The target is a Crp/Fnr family transcriptional regulator from Methylobacterium, possibly a single domain of it, and the binder is a 65-residue helical minibinder.

Target sequence: MLNPFIQKLGRRFVLSGAEEKALTDASARVRDVPSRTALISEGDVPDHVHLIHRGFACRYKVLPGGGRSIVAFLIPGDFCDLNVSILGEMDHSIGTISSCDVVRICDLNVSILGEMDHSIGTISSCDVVRIPRSVMNDLSGKHPGLNRALQWAGLVDEAILREWLVCMGRRSA

Starting binder sequence: SAEIERLEREVDEALAAGNYMRAAQALHEIIVIYDDRGDDEQFQYYLERFATVMYALEDEYMLNH

The predicted pose of the binder on its target:
Amino acid sequence: MLNPFIQKLGRRFVLSGAEEKALTDASARVRDVPSRTALISEGDVPDHVHLIHRGFACRYKVLPGGGRSIVAFLIPGDFCDLNVSILGEMDHSIGTISSCDVVRICDLNVSILGEMDHSIGTISSCDVVRIPRSVMNDLSGKHPGLNRALQWAGLVDEAILREWLVCMGRRSA
Amino acid sequence: SAEIERLEREVDEALAAGNYMRAAQALHEIIVIYDDRGDDEQFQYYLERFATVMYALEDEYMLNH
């Protein structure tokens, strides 16, 4: 599997050869990251988009006292930090506000505060792709079809995470 | 163990019913159990199964949204 992001988007969208090449070229540099490694910390303003090419990671928050609460797993093809405010918007949407505010991510380098509201860490060894956010914004601007595919993937990820948190709160176990 | 057997049955039932969220959450619990035991082989095996189920869940959401 050479590019899980092409495979993820291709399950729903027919990407042109130019779109596939652009994303493949941007994904060329892969960094091997050991298990249990912090990739992105809450409060960071990432200048790269981080993608899981191989392995497994998680979204988490650090609790008072230093423990951590895992919020979601990340699998190959997932973007770690496409929307830096994803947890804040979900908490707010569950209580007071719709998720439509997330849909305004057509400008990928602009979030409400630009800071991660949670941390990302590996749970297995990972191959992680780092794409400069400026490059991602440029790709989205040049390729409207790719931009739509990325926006849709973000909406799907948010919807799944929202349902995951609801279902997790109701499980006995 | 009896807890893992119960969770495996839940995974099977959920998949038979097309309930990928329930299957994924049961797999998540199995993953935690094997992580706590330090059984890296089973940990990796269940992570792979989890990913497969999550891809199916993503497909379902993409088709319905």
């Amino acid at each position: 599997m050479l590019n899980p992001f092409i495979q993820k988007l291709g399950r729903r969208f027919v990407l042109s050869g130019a779109e596939e090449k652009a994303l493949t070229d941007a994904s060329a540099r892969v960094r091997d990251v050991p298990s249990r490694t912090a990739l992105i910390s809450e409060g960071d303003v990432p200048d790269h988009v981080h993608l899981i090419h191989r392995g497994f990671a998680c979204r988490y928050k650090v609790l008072p006292g230093g423990g951590r609460s895992i919020v979601a797993f990340l699998i190959p093809g997932d973007f770690c930090d496409l929307n830096v405010s994803i947890l804040g918007e979900m908490d707010h949407s569950i209580g007071t506000i719709s998720s439509c505010d997330v849909v305004r991510i057509c400008d990928l380098n602009v979030s409400i505060l630009g800071e991660m509201d949670h941390s990302i860490g590996t749970i297995s060894s990972c191959d992680v792709v780092r794409i400069p956010r400026s490059v991602m914004n440029d790709l989205s601007g040049k390729h409207p079809g790719l931009n739509r595919a990325l926006q849709w993937a973000g909406l799907v990820d948010e919807a799944i995470l929202r349902e995951w948190l609801v279902c997790m709160g109701r499980r006995s176990a | 163990s009896a807890e893992i057997e119960r969770l495996e049955r839940e995974v099977d039932e959920a998949l038979a019913a097309g309930n990928y969220m329930r299957a994924a959450q049961a797999l998540h619990e199995i993953i935690v159990i094997y992580d706590d035991r330090g059984d890296d082989e089973q940990f990796q095996y269940y992570l792979e199964r989890f990913a497969t189920v999550m891809y199916a869940l993503e497909d379902e959401y993409m088709l319905n949204h």

The site combines a helical face of the target, running from Trp152 to Arg171 and including Ile160 and Trp164, with a neighboring patch formed by Phe56, Phe73 and Ile75. Target Lys8, Arg12 and Arg36 lie around its edges. The binder meets this surface mainly with its second and third helices.

All structures here are predicted, and effects on binding are computed from their interfaces rather than measured. Each candidate is compared with the baseline, the best design so far, which is initially the starting binder.

## Candidate 1: L47Y

Binder Leu47, on the third helix, rests against target Phe56. Its replacement by tyrosine ranks worse. Tyr47 keeps that contact and hydrogen-bonds to the backbone of target Gly55, but binder Glu48 and Ala51 both lose Phe56. The larger ring may gain its bond at the expense of its neighbors' packing.

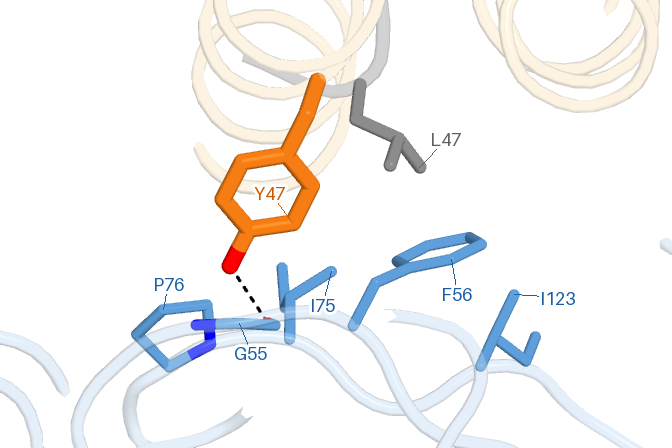
L47Y beside target Gly55, Phe56, Ile75, Pro76 and Ile123, with the old side chain gray, the new one orange and target residues blue. Only one of the repeated predictions is pictured each time, with dashes for its possible hydrogen bonds; the text counts only contacts that most of the models share.

## Candidate 2: Q25K

On the second helix, binder Gln25 hydrogen-bonds to the backbone of target Trp164 and lies against Trp164, Cys167, Met168 and Arg171. Lysine here is predicted to be harmless, though no gain, and is not kept. Lys25 touches only Cys167, and binder Glu10 loses its salt bridge to target Arg171. Neither that bridge nor the glutamine's hydrogen bond appears essential.

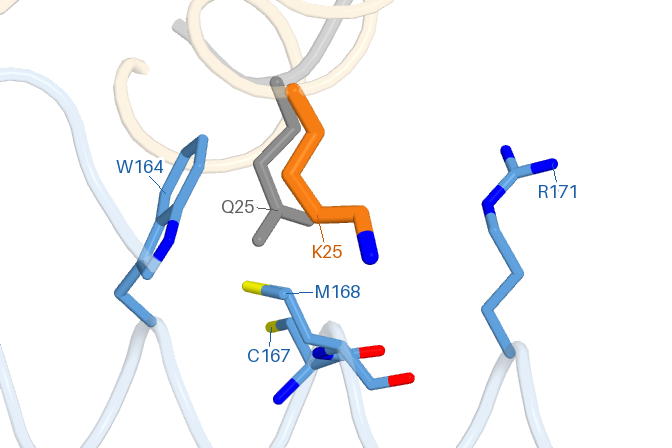
Q25K with target Trp164, Cys167, Met168 and Arg171.

## Candidate 3: Q25Y, L47V, E48T

These replacements alter binder Gln25, beside target Trp164, and binder Leu47 and Glu48, both on target Phe56. The combination is disfavored by the calculation. Tyr25 packs against target Trp164, Met168 and Arg171 without the backbone bond, Val47 still reaches Phe56, and Thr48 has no lasting contact. Thinner coverage of Phe56 could contribute, but the three effects cannot be separated.

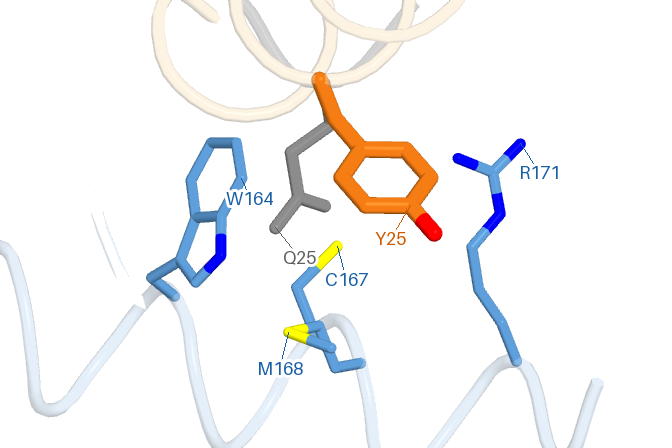
Q25Y with target Trp164, Cys167, Met168 and Arg171.

## Candidate 4: E3Q

Binder Glu3, on the first helix, makes no consistent contact with the target. With glutamine there, the candidate ranks level with the baseline, which stays. Gln3 is equally uninvolved, so this charge probably matters little. A distant contact also appears, between binder Met62 and target Lys8.

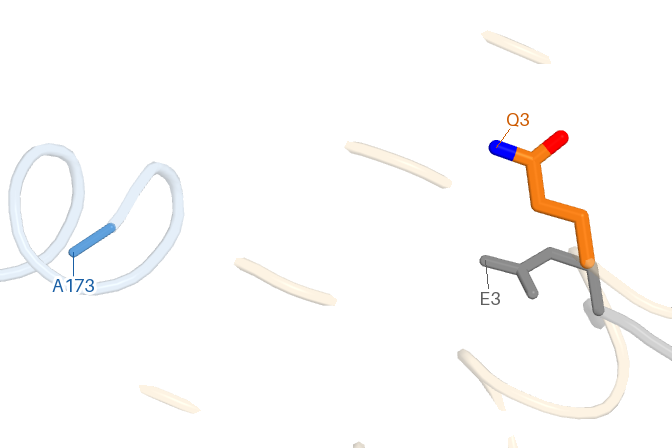
E3Q with target Ala173.

## Candidate 5: Q25N

This replacement shortens binder Gln25, which spans target Trp164 to Arg171, by one carbon. The result is inferior by the score. Asn25 touches only Trp164, without the hydrogen bond, and binder Phe50 loses target Ile75. New contacts elsewhere, including a hydrogen bond from binder Tyr61 to target Glu163, do not compensate. Lysine gave up contacts here without penalty, so their loss alone does not explain the result.

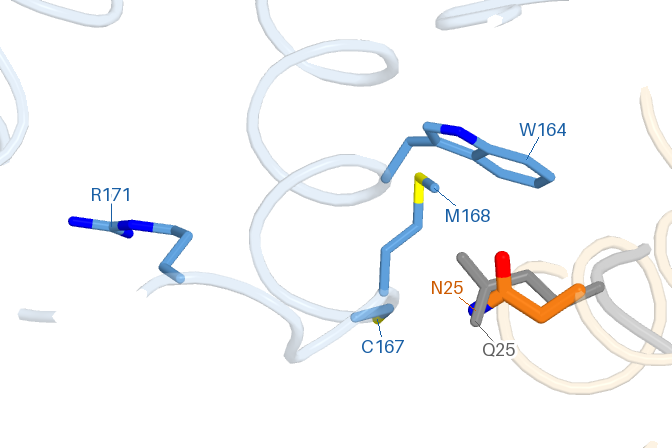
Q25N with target Trp164, Cys167, Met168 and Arg171.

## Candidate 6: L47R

Arginine takes the place of binder Leu47 against target Phe56. The calculation disfavors it. Arg47 still lies on the ring, but binder Glu48 loses its contact there, as it did with tyrosine. A compact hydrocarbon side chain seems to suit this spot better than a larger one with a polar end.

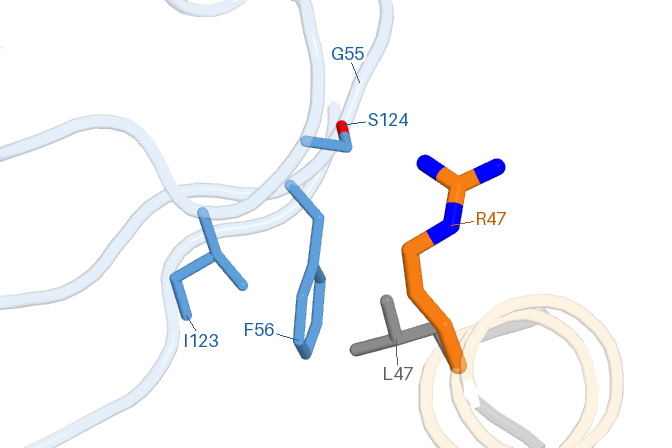
L47R with target Gly55, Phe56, Ile123 and Ser124.

## Candidate 7: M54L, D59E, H65L

Binder Met54 sits on target Ile75, binder Asp59 forms a salt bridge with target Arg11, and the binder's terminal His65 grazes target Trp152. Together, the three replacements are predicted to be harmful. Leu54 retains Ile75 and Leu65 gains packing on target Trp152, Leu155 and Val156, but Glu59 drops the bridge. The binder also loses its Glu10 bridge to target Arg171 and its Phe50 contact with Ile75. These losses may outweigh the new packing at the tail, though no single replacement can be blamed.

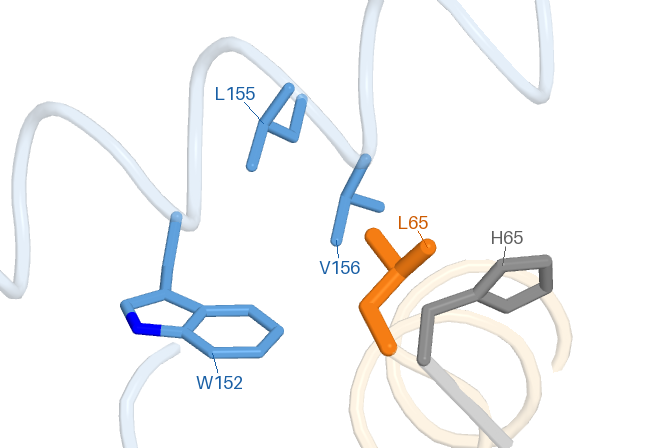
H65L with target Trp152, Leu155 and Val156.

## Candidate 8: F50Y

Binder Phe50 lies among target Phe73, Ile75 and Trp164. Adding a hydroxyl to its ring is favored by the calculation, and F50Y enters the baseline. Tyr50 packs against Phe73 and Ile75 and shows no hydrogen bond of its own. Elsewhere, binder Met21, Asp35 and Leu47 gain target Ile160, Arg68 and Phe73 respectively, while binder Glu58 loses Ile160 and Met62 loses target Arg12. The benefit may come from a small reseating of the helices.

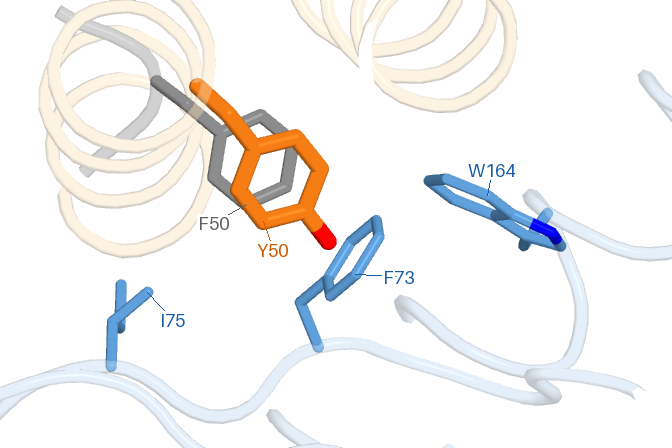
F50Y with target Phe73, Ile75 and Trp164.

## Candidate 9: A24T, Q25N, A51V

Binder Ala24 brushes target Trp164, Gln25 bonds to the backbone of that same tryptophan, and Ala51 rests on target Phe56 and Ile75. The set is neutral by the score and is not carried forward. Thr24 makes no regular contact, Asn25 touches Trp164 and Cys167, and Val51 keeps both partners. Binder His28 gains a hydrogen bond to the backbone of target Ile70, while binder Met21 loses Trp164 and Cys167. Since Q25N alone ranked worse, its partners or the new baseline may offset it.

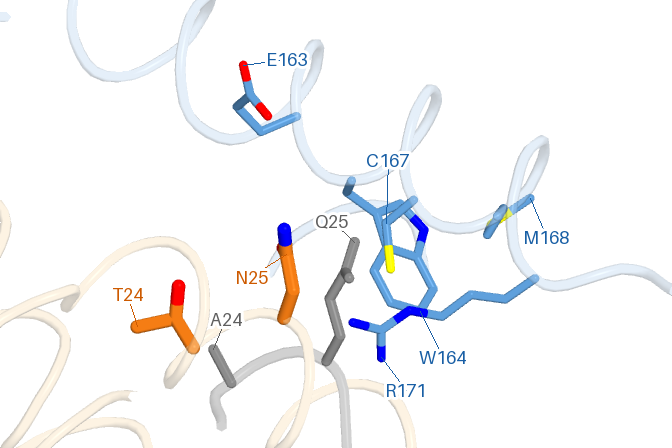
Q25N and A24T with target Glu163, Trp164, Cys167, Met168 and Arg171.

## Candidate 10: E58W

Binder Glu58, on the third helix, sits near the like charge of target Asp78. Tryptophan in its place is superior by the score, and E58W joins F50Y in the baseline. Trp58 packs against target Lys8, Leu9, Ala153, Val156 and Ile160 and hydrogen-bonds to Asp157. Nearby, binder Asp59 switches its salt bridge from target Arg11 to Arg12. The replacement probably helps both by removing repulsion and by covering a largely nonpolar patch with a broad ring.

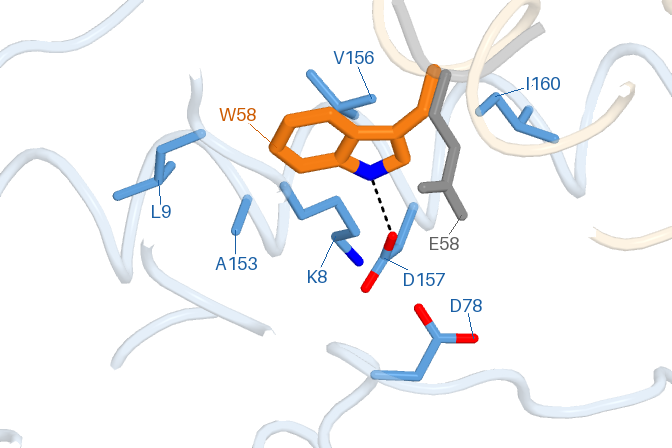
E58W with target Lys8, Leu9, Asp78, Ala153, Val156, Asp157 and Ile160.

## Candidate 11: H28V

Binder His28, on the second helix, meets the rings of target Phe73 and Trp164. Valine here ranks worse. It touches both, but binder Leu47 loses target Ile123 and binder Asp59 loses its bridge to target Arg12. A flat imidazole may fit against these aromatics better than a short, branched side chain.

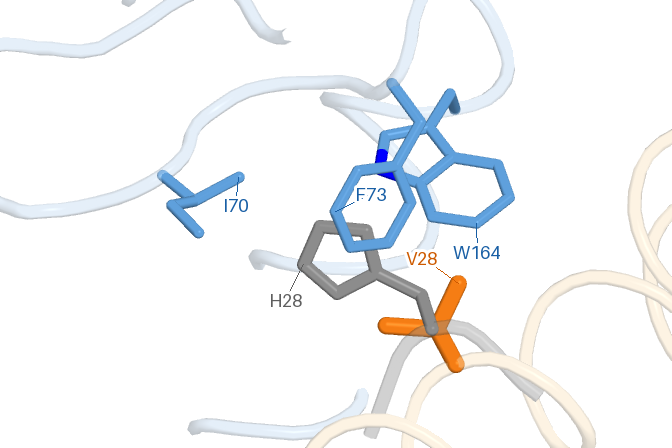
H28V with target Ile70, Phe73 and Trp164.

## Candidate 12: L63A

Near the end of the third helix, binder Leu63 leans on target Arg12. Trimming it to alanine is predicted to be harmless but no improvement, so the baseline holds. Ala63 only skims the arginine, suggesting that this peripheral contact contributes little.

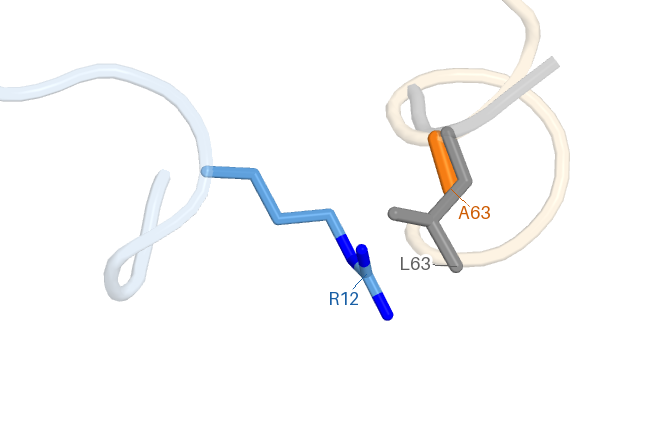
L63A with target Arg12.

## Candidate 13: A51L

Leucine replaces binder Ala51, which lies against target Phe56 and Ile75. This candidate ranks far worse. Leu51 adds target Pro76, but binder Leu47 loses target Phe73 and Ile123, and binder Glu48 loses Phe56. The longer side chain probably props the helix away from the surface. Valine was tolerated within a combination, so there may be a little room here, but not enough for leucine.

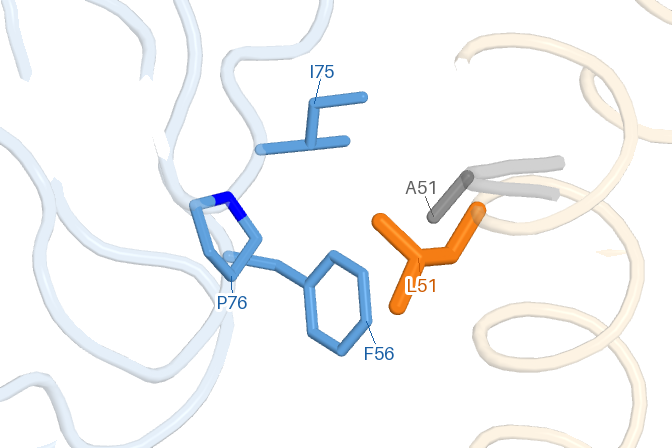
A51L with target Phe56, Ile75 and Pro76.

## Candidate 14: R22Q

Binder Arg22, on the second helix, has only glancing contact with target Arg171. With glutamine, the ranking is essentially unchanged and the baseline stands. Gln22 is just as marginal, and the two arginines were probably too loosely associated for removing a charge to matter.

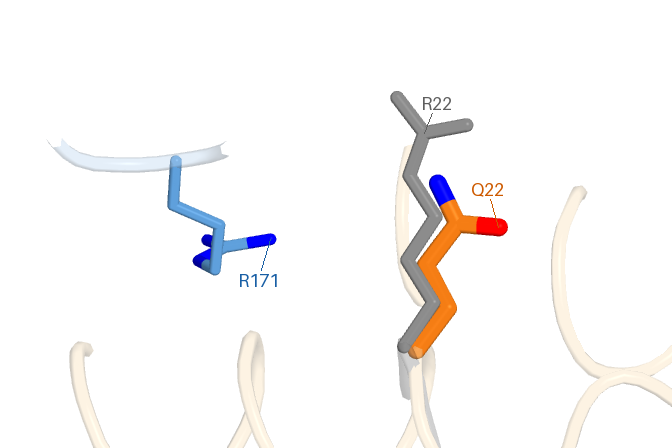
R22Q with target Arg171.

## Candidate 15: M62R

Binder Met62 nestles against target Arg12, Phe13, Trp152 and Val156. Arginine is predicted to be harmful here. It keeps Arg12 and Trp152, loses the other two, and brings a positive charge close to Arg12. Binder Asp59 also loses its bridge to that residue, and binder His65 leaves Trp152. Repulsion and poorer nonpolar packing are the likely causes.

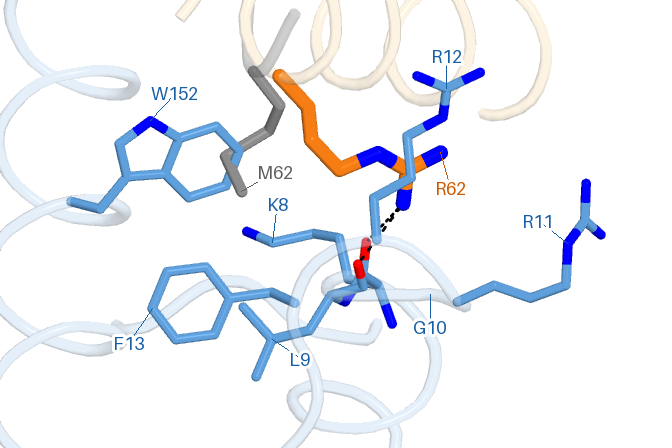
M62R with target Lys8, Leu9, Gly10, Arg11, Arg12, Phe13 and Trp152.

## Candidate 16: Y50R

In the current baseline, binder Tyr50 touches target Phe73, Ile75 and Trp164. Its replacement by arginine is inferior by the score. Arg50 keeps both aromatic partners but loses Ile75, while binder Met21 loses target Ile160 and binder Gln25 its backbone bond to Trp164. This hydrophobic cluster seems to prefer a ring to a flexible, charged chain.

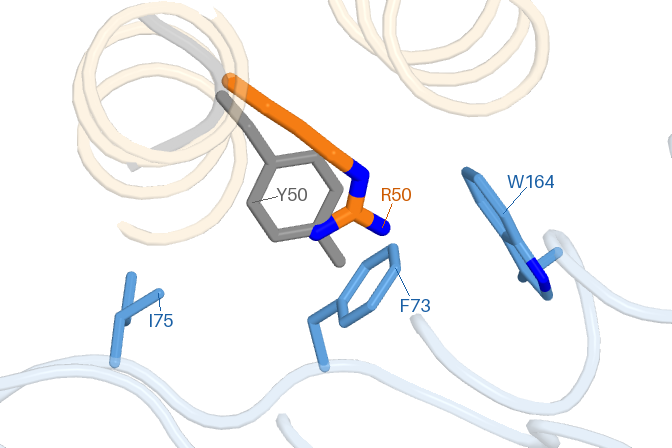
Y50R with target Phe73, Ile75 and Trp164.

## Candidate 17: Q44F, V53A, L63N

All three positions are on the binder's third helix: Gln44 grazes target Phe56 and Ser124, Val53 has no persistent target contact, and Leu63 rests on target Arg12. The calculation strongly disfavors the combination. The binder cannot be placed reliably on the target, so there are no contacts to explain the result. Phe44 might crowd the interface, or Ala53 might weaken the binder's own packing, but both ideas are speculative.

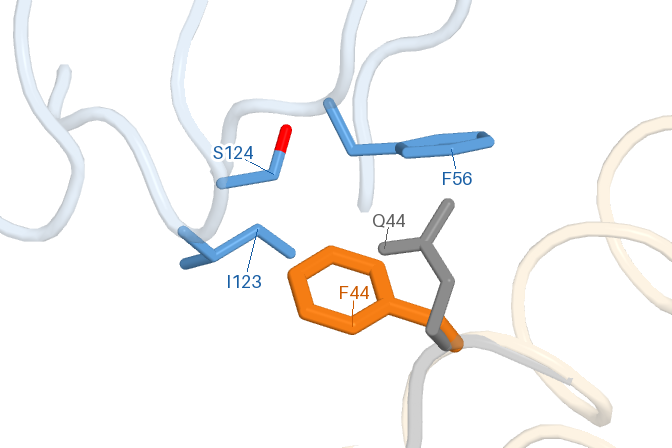
Q44F laid onto the earlier design's pose, with target Phe56, Ile123 and Ser124.

## Candidate 18: Q25L, D35Y, L63N

Binder Gln25 bonds to the backbone of target Trp164, binder Asp35 forms a salt bridge with target Arg36, and binder Leu63 lies on target Arg12. This combination ranks better, and all three replacements are kept. Leu25 packs against target Trp164, Cys167 and Arg171 without the backbone bond. Tyr35 hydrogen-bonds to Arg36 and packs against both it and target Ile70, while Asn63 hardly reaches Arg12.

Binder Met21 loses target Ile160 and Cys167, and binder Asp59 loses its bridge to Arg12. More nonpolar surface on the second helix plausibly outweighs these losses, but no replacement is isolated. Because L63N is present here too, it is unlikely to be the sole cause of the previous candidate's outcome.

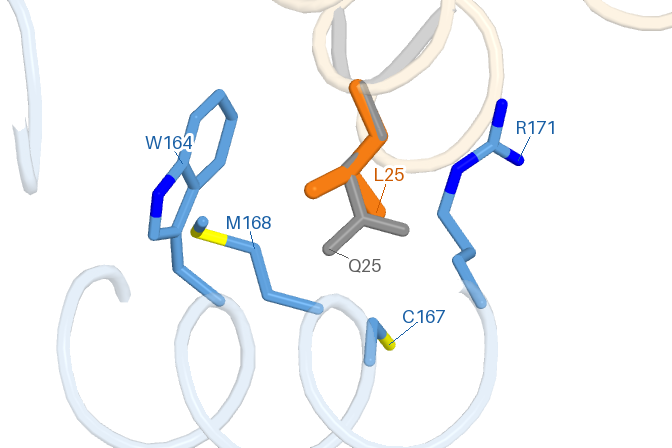
Q25L with target Trp164, Cys167, Met168 and Arg171.

## The resulting design

The best design carries Q25L, D35Y, F50Y, E58W and L63N. It ranks far better than the starting binder, and its interface is predicted with confidence.

Final binder sequence: SAEIERLEREVDEALAAGNYMRAALALHEIIVIYYDRGDDEQFQYYLERYATVMYALWDEYMNNH

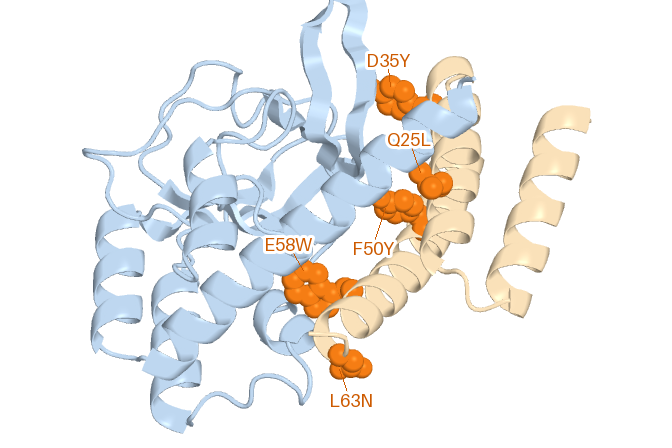
The whole final complex, with the target pale blue, the binder pale orange and side chains that differ from the start as orange spheres.

## What the target asks of a binder

The predictions favor rings against the target's central cluster of Phe73, Ile75 and Trp164. At binder position 50, tyrosine ranks above both phenylalanine and arginine, and at 28, histidine ranks above valine. Beside target Phe56, close fit appears to matter most, with leucine at binder position 47 and a small residue at 51.

Toward target Lys8, Trp152 and Val156, the calculation favors tryptophan at binder position 58 and the nonpolar methionine at 62. On the second helix, Leu25 and Tyr35 are supported only as part of a combination, and the modelled salt bridges from binder Glu10 and Glu29 to target Arg171 remain. Binder positions 3, 22 and 63 tolerate the single replacements tried.

The predictions argue against an acidic residue at binder position 58 near target Asp78, arginine at 47, 50 or 62, and extra bulk at 47 or 51. At those last two positions, a new contact does not appear to repay the packing lost by neighboring residues.